Biochemist: The target is the PTS system fructose subfamily IIA component from Sebaldella.

Target sequence: MLGIILASHGDLVYGLRDTYSMVAGDLPENIKIISLRRDSDADTFKKEFHELVNGFRDISGLVVLTDLEGGTPYNTACTYFYDPEFKTETEVISGVNFPMLLEALESSESGLNAAGAAENIMNTARESIKKAGAVLEEDDEF

Starting minibinder: SNMTAAQLKEKRYALVREMFRLIARKERAGAGPEVPGIEERLRELKEEYKASGEELREVMREEAQ

Structure prediction before any mutation:
Amino acid sequence: MLGIILASHGDLVYGLRDTYSMVAGDLPENIKIISLRRDSDADTFKKEFHELVNGFRDISGLVVLTDLEGGTPYNTACTYFYDPEFKTETEVISGVNFPMLLEALESSESGLNAAGAAENIMNTARESIKKAGAVLEEDDEF
Amino acid sequence: SNMTAAQLKEKRYALVREMFRLIARKERAGAGPEVPGIEERLRELKEEYKASGEELREVMREEAQ
Repeated sequence: MLGIILASHGDLVYGLRDTYSMVAGDLPENIKIISLRRDSDADTFKKEFHELVNGFRDISGLVVLTDLEGGTPYNTACTYFYDPEFKTETEVISGVNFPMLLEALESSESGLNAAGAAENIMNTARESIKKAGAVLEEDDEF
Repeated sequence: SNMTAAQLKEKRYALVREMFRLIARKERAGAGPEVPGIEERLRELKEEYKASGEELREVMREEAQ
């Protein structure tokens, strides 16, 4: 099983959780959420992020979904990705959206390693973004 | 089931879209007589979403081997 962290500035990840709850209820325990709040700072965020990472049990890999490349959530997650002493296979992805969350949930329990899950999440991210007026209307028929 | 992972993902997107449409209808209906039927249908769709998620994870495990 993979551990998943949703990490953002502000309320973005709470909005993703709320949207998921409309169709499926609570996020599974292998999905953790963290936000950099207006009344917090980068050092506090890093400590809380570290506590979330250490709170996972029996994970084979870690996938972190973030809002913005180069922001504090992204850079904090990248310290784990680049750390040779951190033995858990780690992947970090920016630009999180709702389809990416759905994919991460299913990939996390599917026997995939972190790299395989990240590939699926990246493919889903690219495929989920549609511009209205496309000639293919299958996605619009619901 | 003989569905591929891709087919199951598409089915699951369709379930999510239908659930959102029914949630919006329920909100517009307020306390109207159609609400209990909408709620029953939402329960059925949520169960189907959960079941298809289990199926999808199983297919993805087989494909990962």

Structural biologist: All the structures and binding effects we discuss are computed predictions, not measurements.

Biochemist: The first candidate is M19I/L42I. On the binder's first helix, M19 touches target V23; on its second, L42 has no steady partner. What happens?

Structural biologist: The modelled interaction gets stronger, so this becomes the reference, the design we build on. I19 still meets V23, and binder V16 and Y49 now join it. The hydrophobic fit around that valine may be snugger, though neither swap can take sole credit.

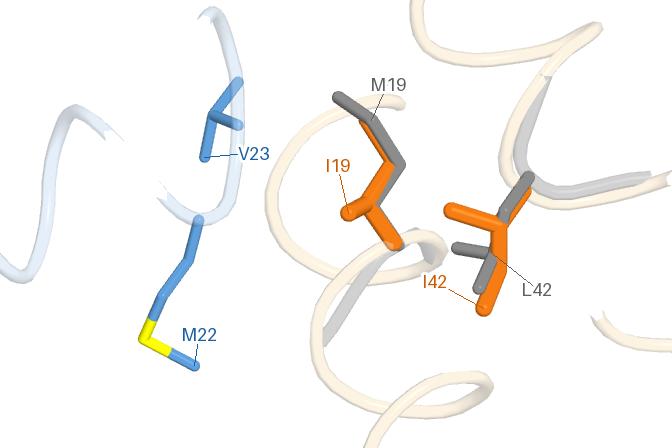
M19I/L42I near target M22 and V23, with old side chains gray, new ones orange and target residues blue. Here and below, any dashes link polar atoms that lie close in one sampled model; some don't hold up in repeat predictions, and the text doesn't count them.

Biochemist: Binder K9 and R12 form salt bridges with target E103 and E106, respectively. What about K9S/R12N?

Structural biologist: It is predicted to bind far worse, and no reliable binding arrangement emerges. Short, neutral side chains probably lack the reach and charge these glutamates need.

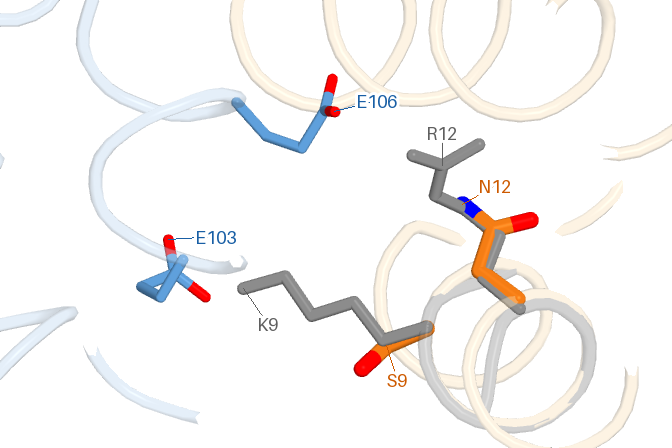
K9S/R12N overlaid on the earlier pose, beside target E103 and E106.

Biochemist: And Y13P/M60R? Y13 rests against target P99 and L102, and M60 against E106, S107 and S110.

Structural biologist: The modelled interaction gets much weaker, leaving the binder's placement uncertain. Proline may disrupt the first helix, but this pair alone cannot separate the swaps.

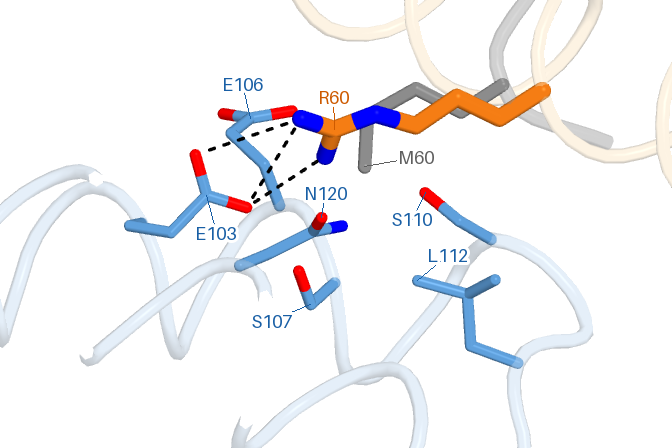
M60R among target E103, E106, S107 and S110.

Biochemist: I19S/R61K changes I19, against target V23, and R61, which touches S110 and hydrogen-bonds to the backbone of E109 and S110. How does it fare?

Structural biologist: Predicted binding is worse. S19 only grazes target M22, while K61 stays against S110 without the hydrogen bonds. Losing either hydrophobic cover or polar anchoring could account for it.

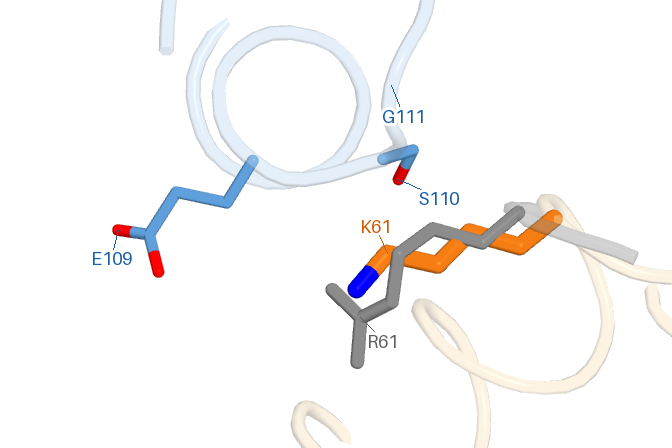
R61K beside target E109, S110 and G111.

Biochemist: What of R57A/M60R? R57 makes salt bridges with target E106 and E109, and M60 lies along E106, S107 and S110.

Structural biologist: This candidate is predicted to bind better and becomes the reference. A57 just brushes E109 and S110, while R60 pairs with target E103 and touches S110. Binder K9 gains a salt bridge to E106, and both K9 and R12 settle against that residue. Positive charge seems better distributed this way. Arginine's fit here also points toward proline as the problem in Y13P/M60R.

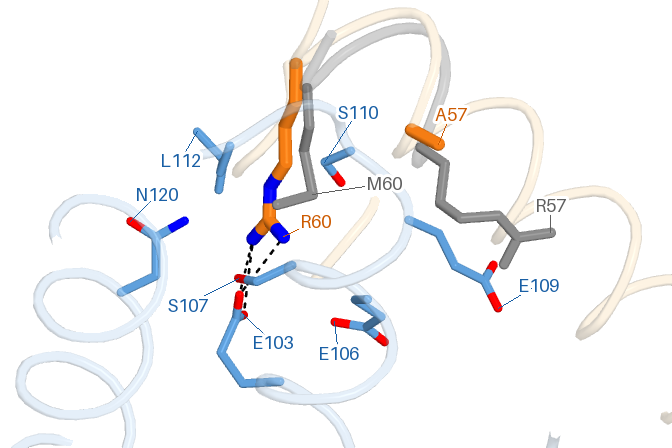
R57A/M60R with target E103, E106, E109 and S110.

Biochemist: Suppose that arginine, with its contacts to target E103 and S110, undergoes R60H?

Structural biologist: The modelled interaction gets far weaker. H60 keeps S110 but loses the E103 bridge, and binder K9 lets go of E106. Histidine is shorter and mostly uncharged, so it probably cannot sustain this network.

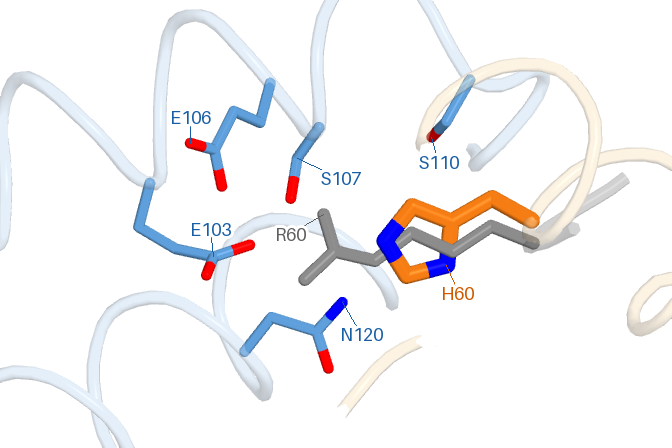
R60H near target E103, E106 and S110.

Biochemist: R12 pairs with target E106, and binder K46 leans on target V23. What does R12K/K46F do?

Structural biologist: It is predicted to bind much worse, with no dependable structure to explain why. Lysine may pair less well than arginine, or the phenyl ring may crowd the target.

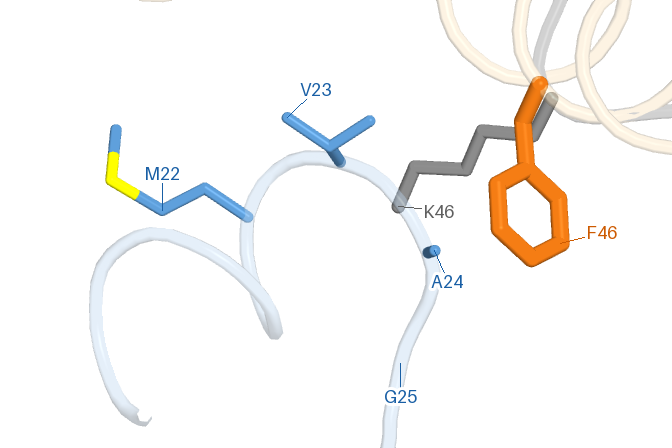
K46F beside target M22, V23 and A24.

Biochemist: How about L56F/R61Y? L56 touches target E106, while R61 meets S110 and hydrogen-bonds to the E109 backbone.

Structural biologist: Much weaker, in the model. F56 still contacts E106, but Y61 loses the hydrogen bond and hardly reaches S110. Binder A57 gains contact with S110 as R60 loses it, and K9 sits less closely against E106. Two bulky rings may shift how the helix lies.

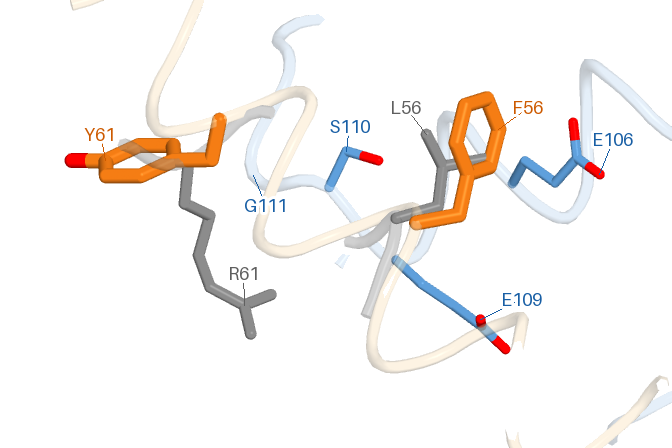
L56F/R61Y with target E106, E109 and S110.

Biochemist: And R12G/R61Y, at the salt bridge to target E106 and the hydrogen bond to E109?

Structural biologist: Predicted binding is far worse, and the binder finds no convincing position. Both arginine side chains are gone, and glycine may also loosen the helix.

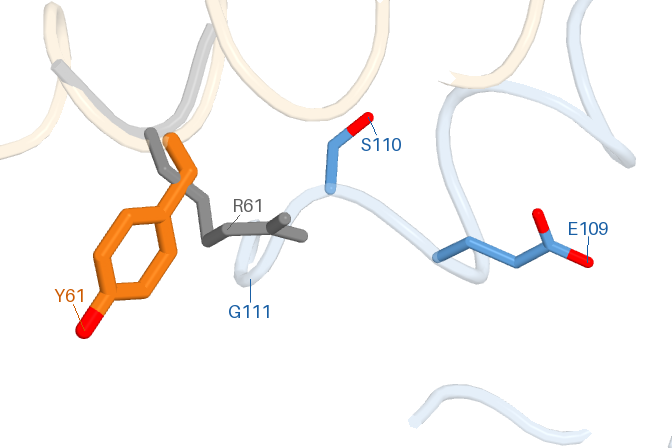
R61Y near target E109, S110 and G111.

Biochemist: Binder I23 sits against target M22. What does I23L change?

Structural biologist: The modelled interaction is about the same, so the reference keeps isoleucine. Leucine touches M22 too, presumably because it offers similar hydrophobic bulk.

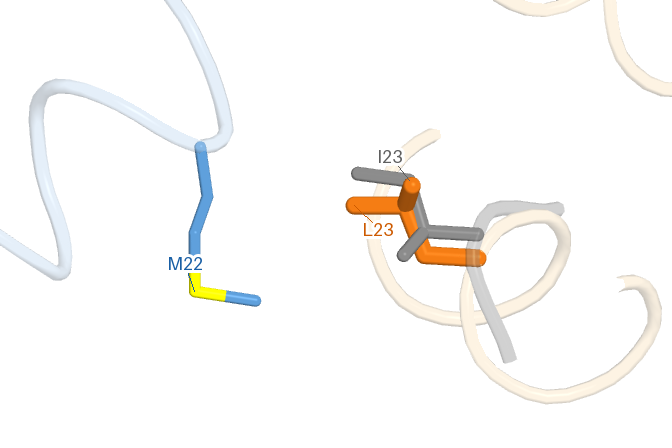
I23L beside target M22.

Biochemist: K46 touches target V23, and Y49 covers target V23 and A24. What happens with K46E/Y49D?

Structural biologist: That candidate is predicted to bind far worse, without a trustworthy pose. It likely puts carboxylates against a nonpolar patch, on a target already rich in glutamates.

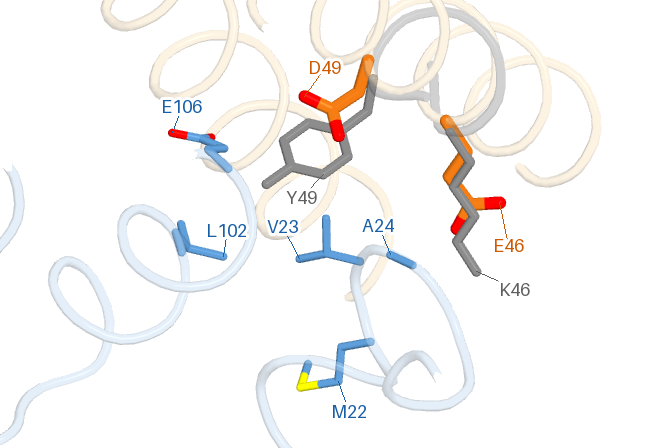
K46E/Y49D overlaid on the earlier pose, near target M22, V23 and A24.

Biochemist: Take I23F/A64L. I23 contacts target M22, while A64, near the binder's end, has no steady partner.

Structural biologist: The modelled interaction gets stronger, and both swaps enter the reference. F23 stays on M22, and L64 reaches target G111 and L112. That added hydrophobic contact is a plausible cause, though the ring may contribute too.

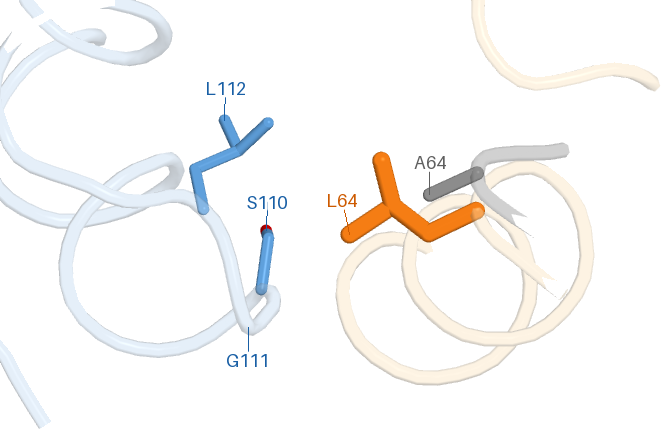
A64L with target S110, G111 and L112.

Biochemist: In this reference, Y13 touches target P99 and V16 touches target V23. What about Y13Q/V16A?

Structural biologist: It is predicted to bind worse. Q13 makes no lasting contact, although A16 still reaches V23. Both swaps remove nonpolar surface, which probably leaves less buried at the interface.

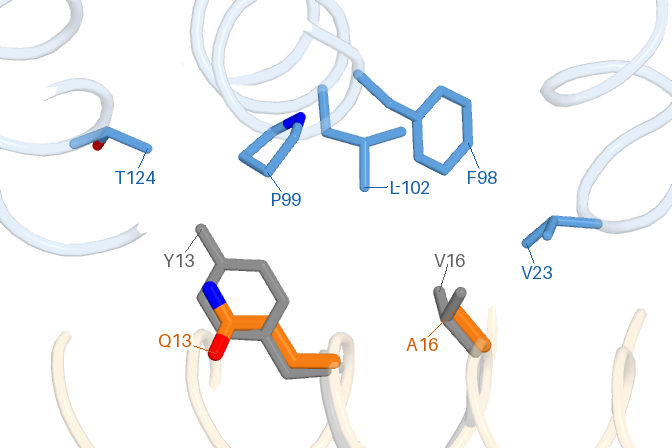
Y13Q/V16A near target V23, F98, P99 and L102.

Biochemist: And R12K/A57R? R12 bridges to target E106, and A57 only skims E109 and S110.

Structural biologist: The modelled interaction weakens sharply. Yet K12 keeps its bridge, R57 pairs with E106 and E109, and binder Y13 picks up target L102. Binder K9 trades its E106 bridge for a hydrogen bond to target T124. Competition for E106 is possible, but the contacts don't readily explain so large a drop.

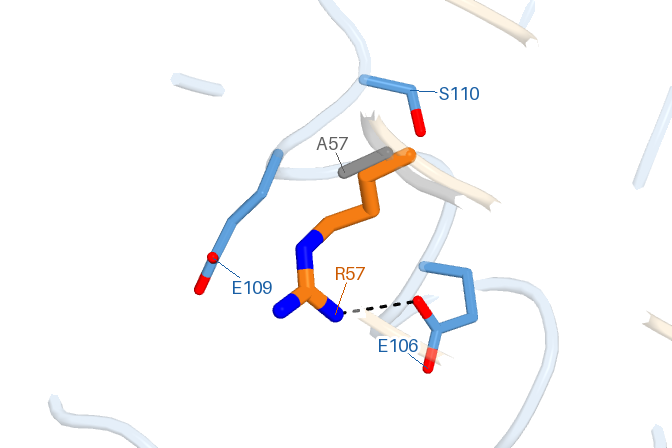
A57R beside target E106, E109 and S110.

Biochemist: What does K46Q do alone, given that K46 rests on target V23?

Structural biologist: Predicted binding is better, making this the reference. Q46 hydrogen-bonds to the backbone of target M22, and binder K50 now touches target A24. A neutral amide seems to suit the edge of this hydrophobic patch.

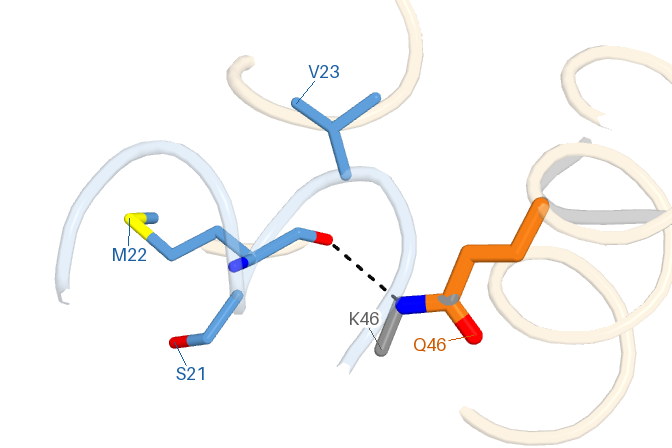
K46Q with target S21, M22 and V23.

Biochemist: The binder's own A24 and E47 have no consistent target contacts. How does A24G/E47A turn out?

Structural biologist: Essentially unchanged in the model, so the reference stands. Neither new residue engages the target. Binder K50 loses target A24, suggesting that this contact matters little.

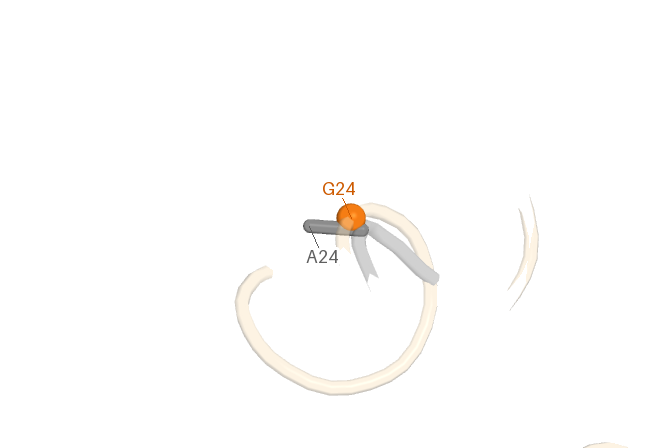
A24G in the binder, with no target residue close enough to draw.

Biochemist: K9 bridges target E103 and E106, and L64 lies against G111 and L112. What of K9H/L64A?

Structural biologist: It is predicted to bind much worse. Neither replacement holds a steady contact, probably because both are too short and histidine is largely neutral. How the cost divides between them is unclear.

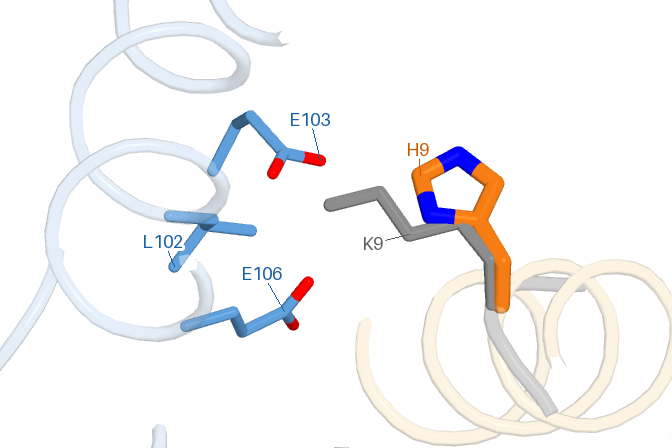
K9H near target L102, E103 and E106.

Biochemist: And Q46Y/R61Q? Q46 and R61 hydrogen-bond to the target backbone at M22 and E109, respectively, and R61 also touches S110.

Structural biologist: The modelled interaction gets far weaker. Y46 keeps the M22 bond and touches target V23, while Q61 bonds to the S110 backbone instead of E109. Binder K50 loses target A24, and L64 loses G111. The second helix may sit less well, through either swap.

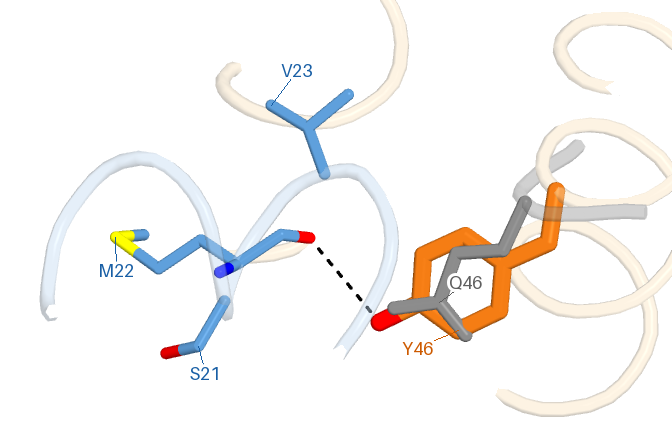
Q46Y beside target S21, M22 and V23.

Biochemist: Which design is best overall?

Structural biologist: The one carrying M19I/I23F/L42I/K46Q/R57A/M60R/A64L. It is predicted to bind far better than the start, with a confidently modelled interface.

Its sequence: SNMTAAQLKEKRYALVREIFRLFARKERAGAGPEVPGIEERIRELQEEYKASGEELAEVRREELQ

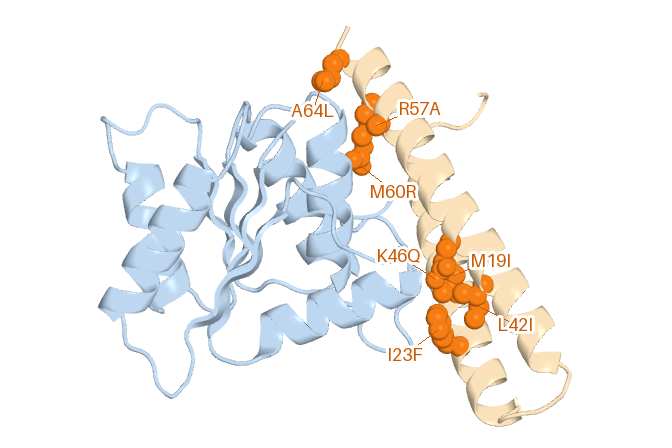
The final complex, with the target pale blue, the binder pale orange and side chains that differ from the start as orange spheres.

Biochemist: So what does this target want from a binder?

Structural biologist: The predictions favor long, positive side chains facing target E103 and E106, supplied by binder K9, R12 and R60, with L56 alongside and a small residue at 57. Placement appears to matter more than total charge.

They also favor hydrophobic cover over target M22, V23 and A24, from binder V16, I19, F20, F23 and Y49, with F20 reaching target F98 as well. Binder Q46 and R61 provide hydrogen bonds to the target backbone, and L64 extends the interface to target G111 and L112.

They disfavor shortening or neutralizing the basic residues at 9, 12, 60 and 61, putting acidic or small polar groups on the hydrophobic patch, and placing proline or glycine at the first helix's contact positions. Most of those warnings come from paired swaps, so they are less certain for any single position.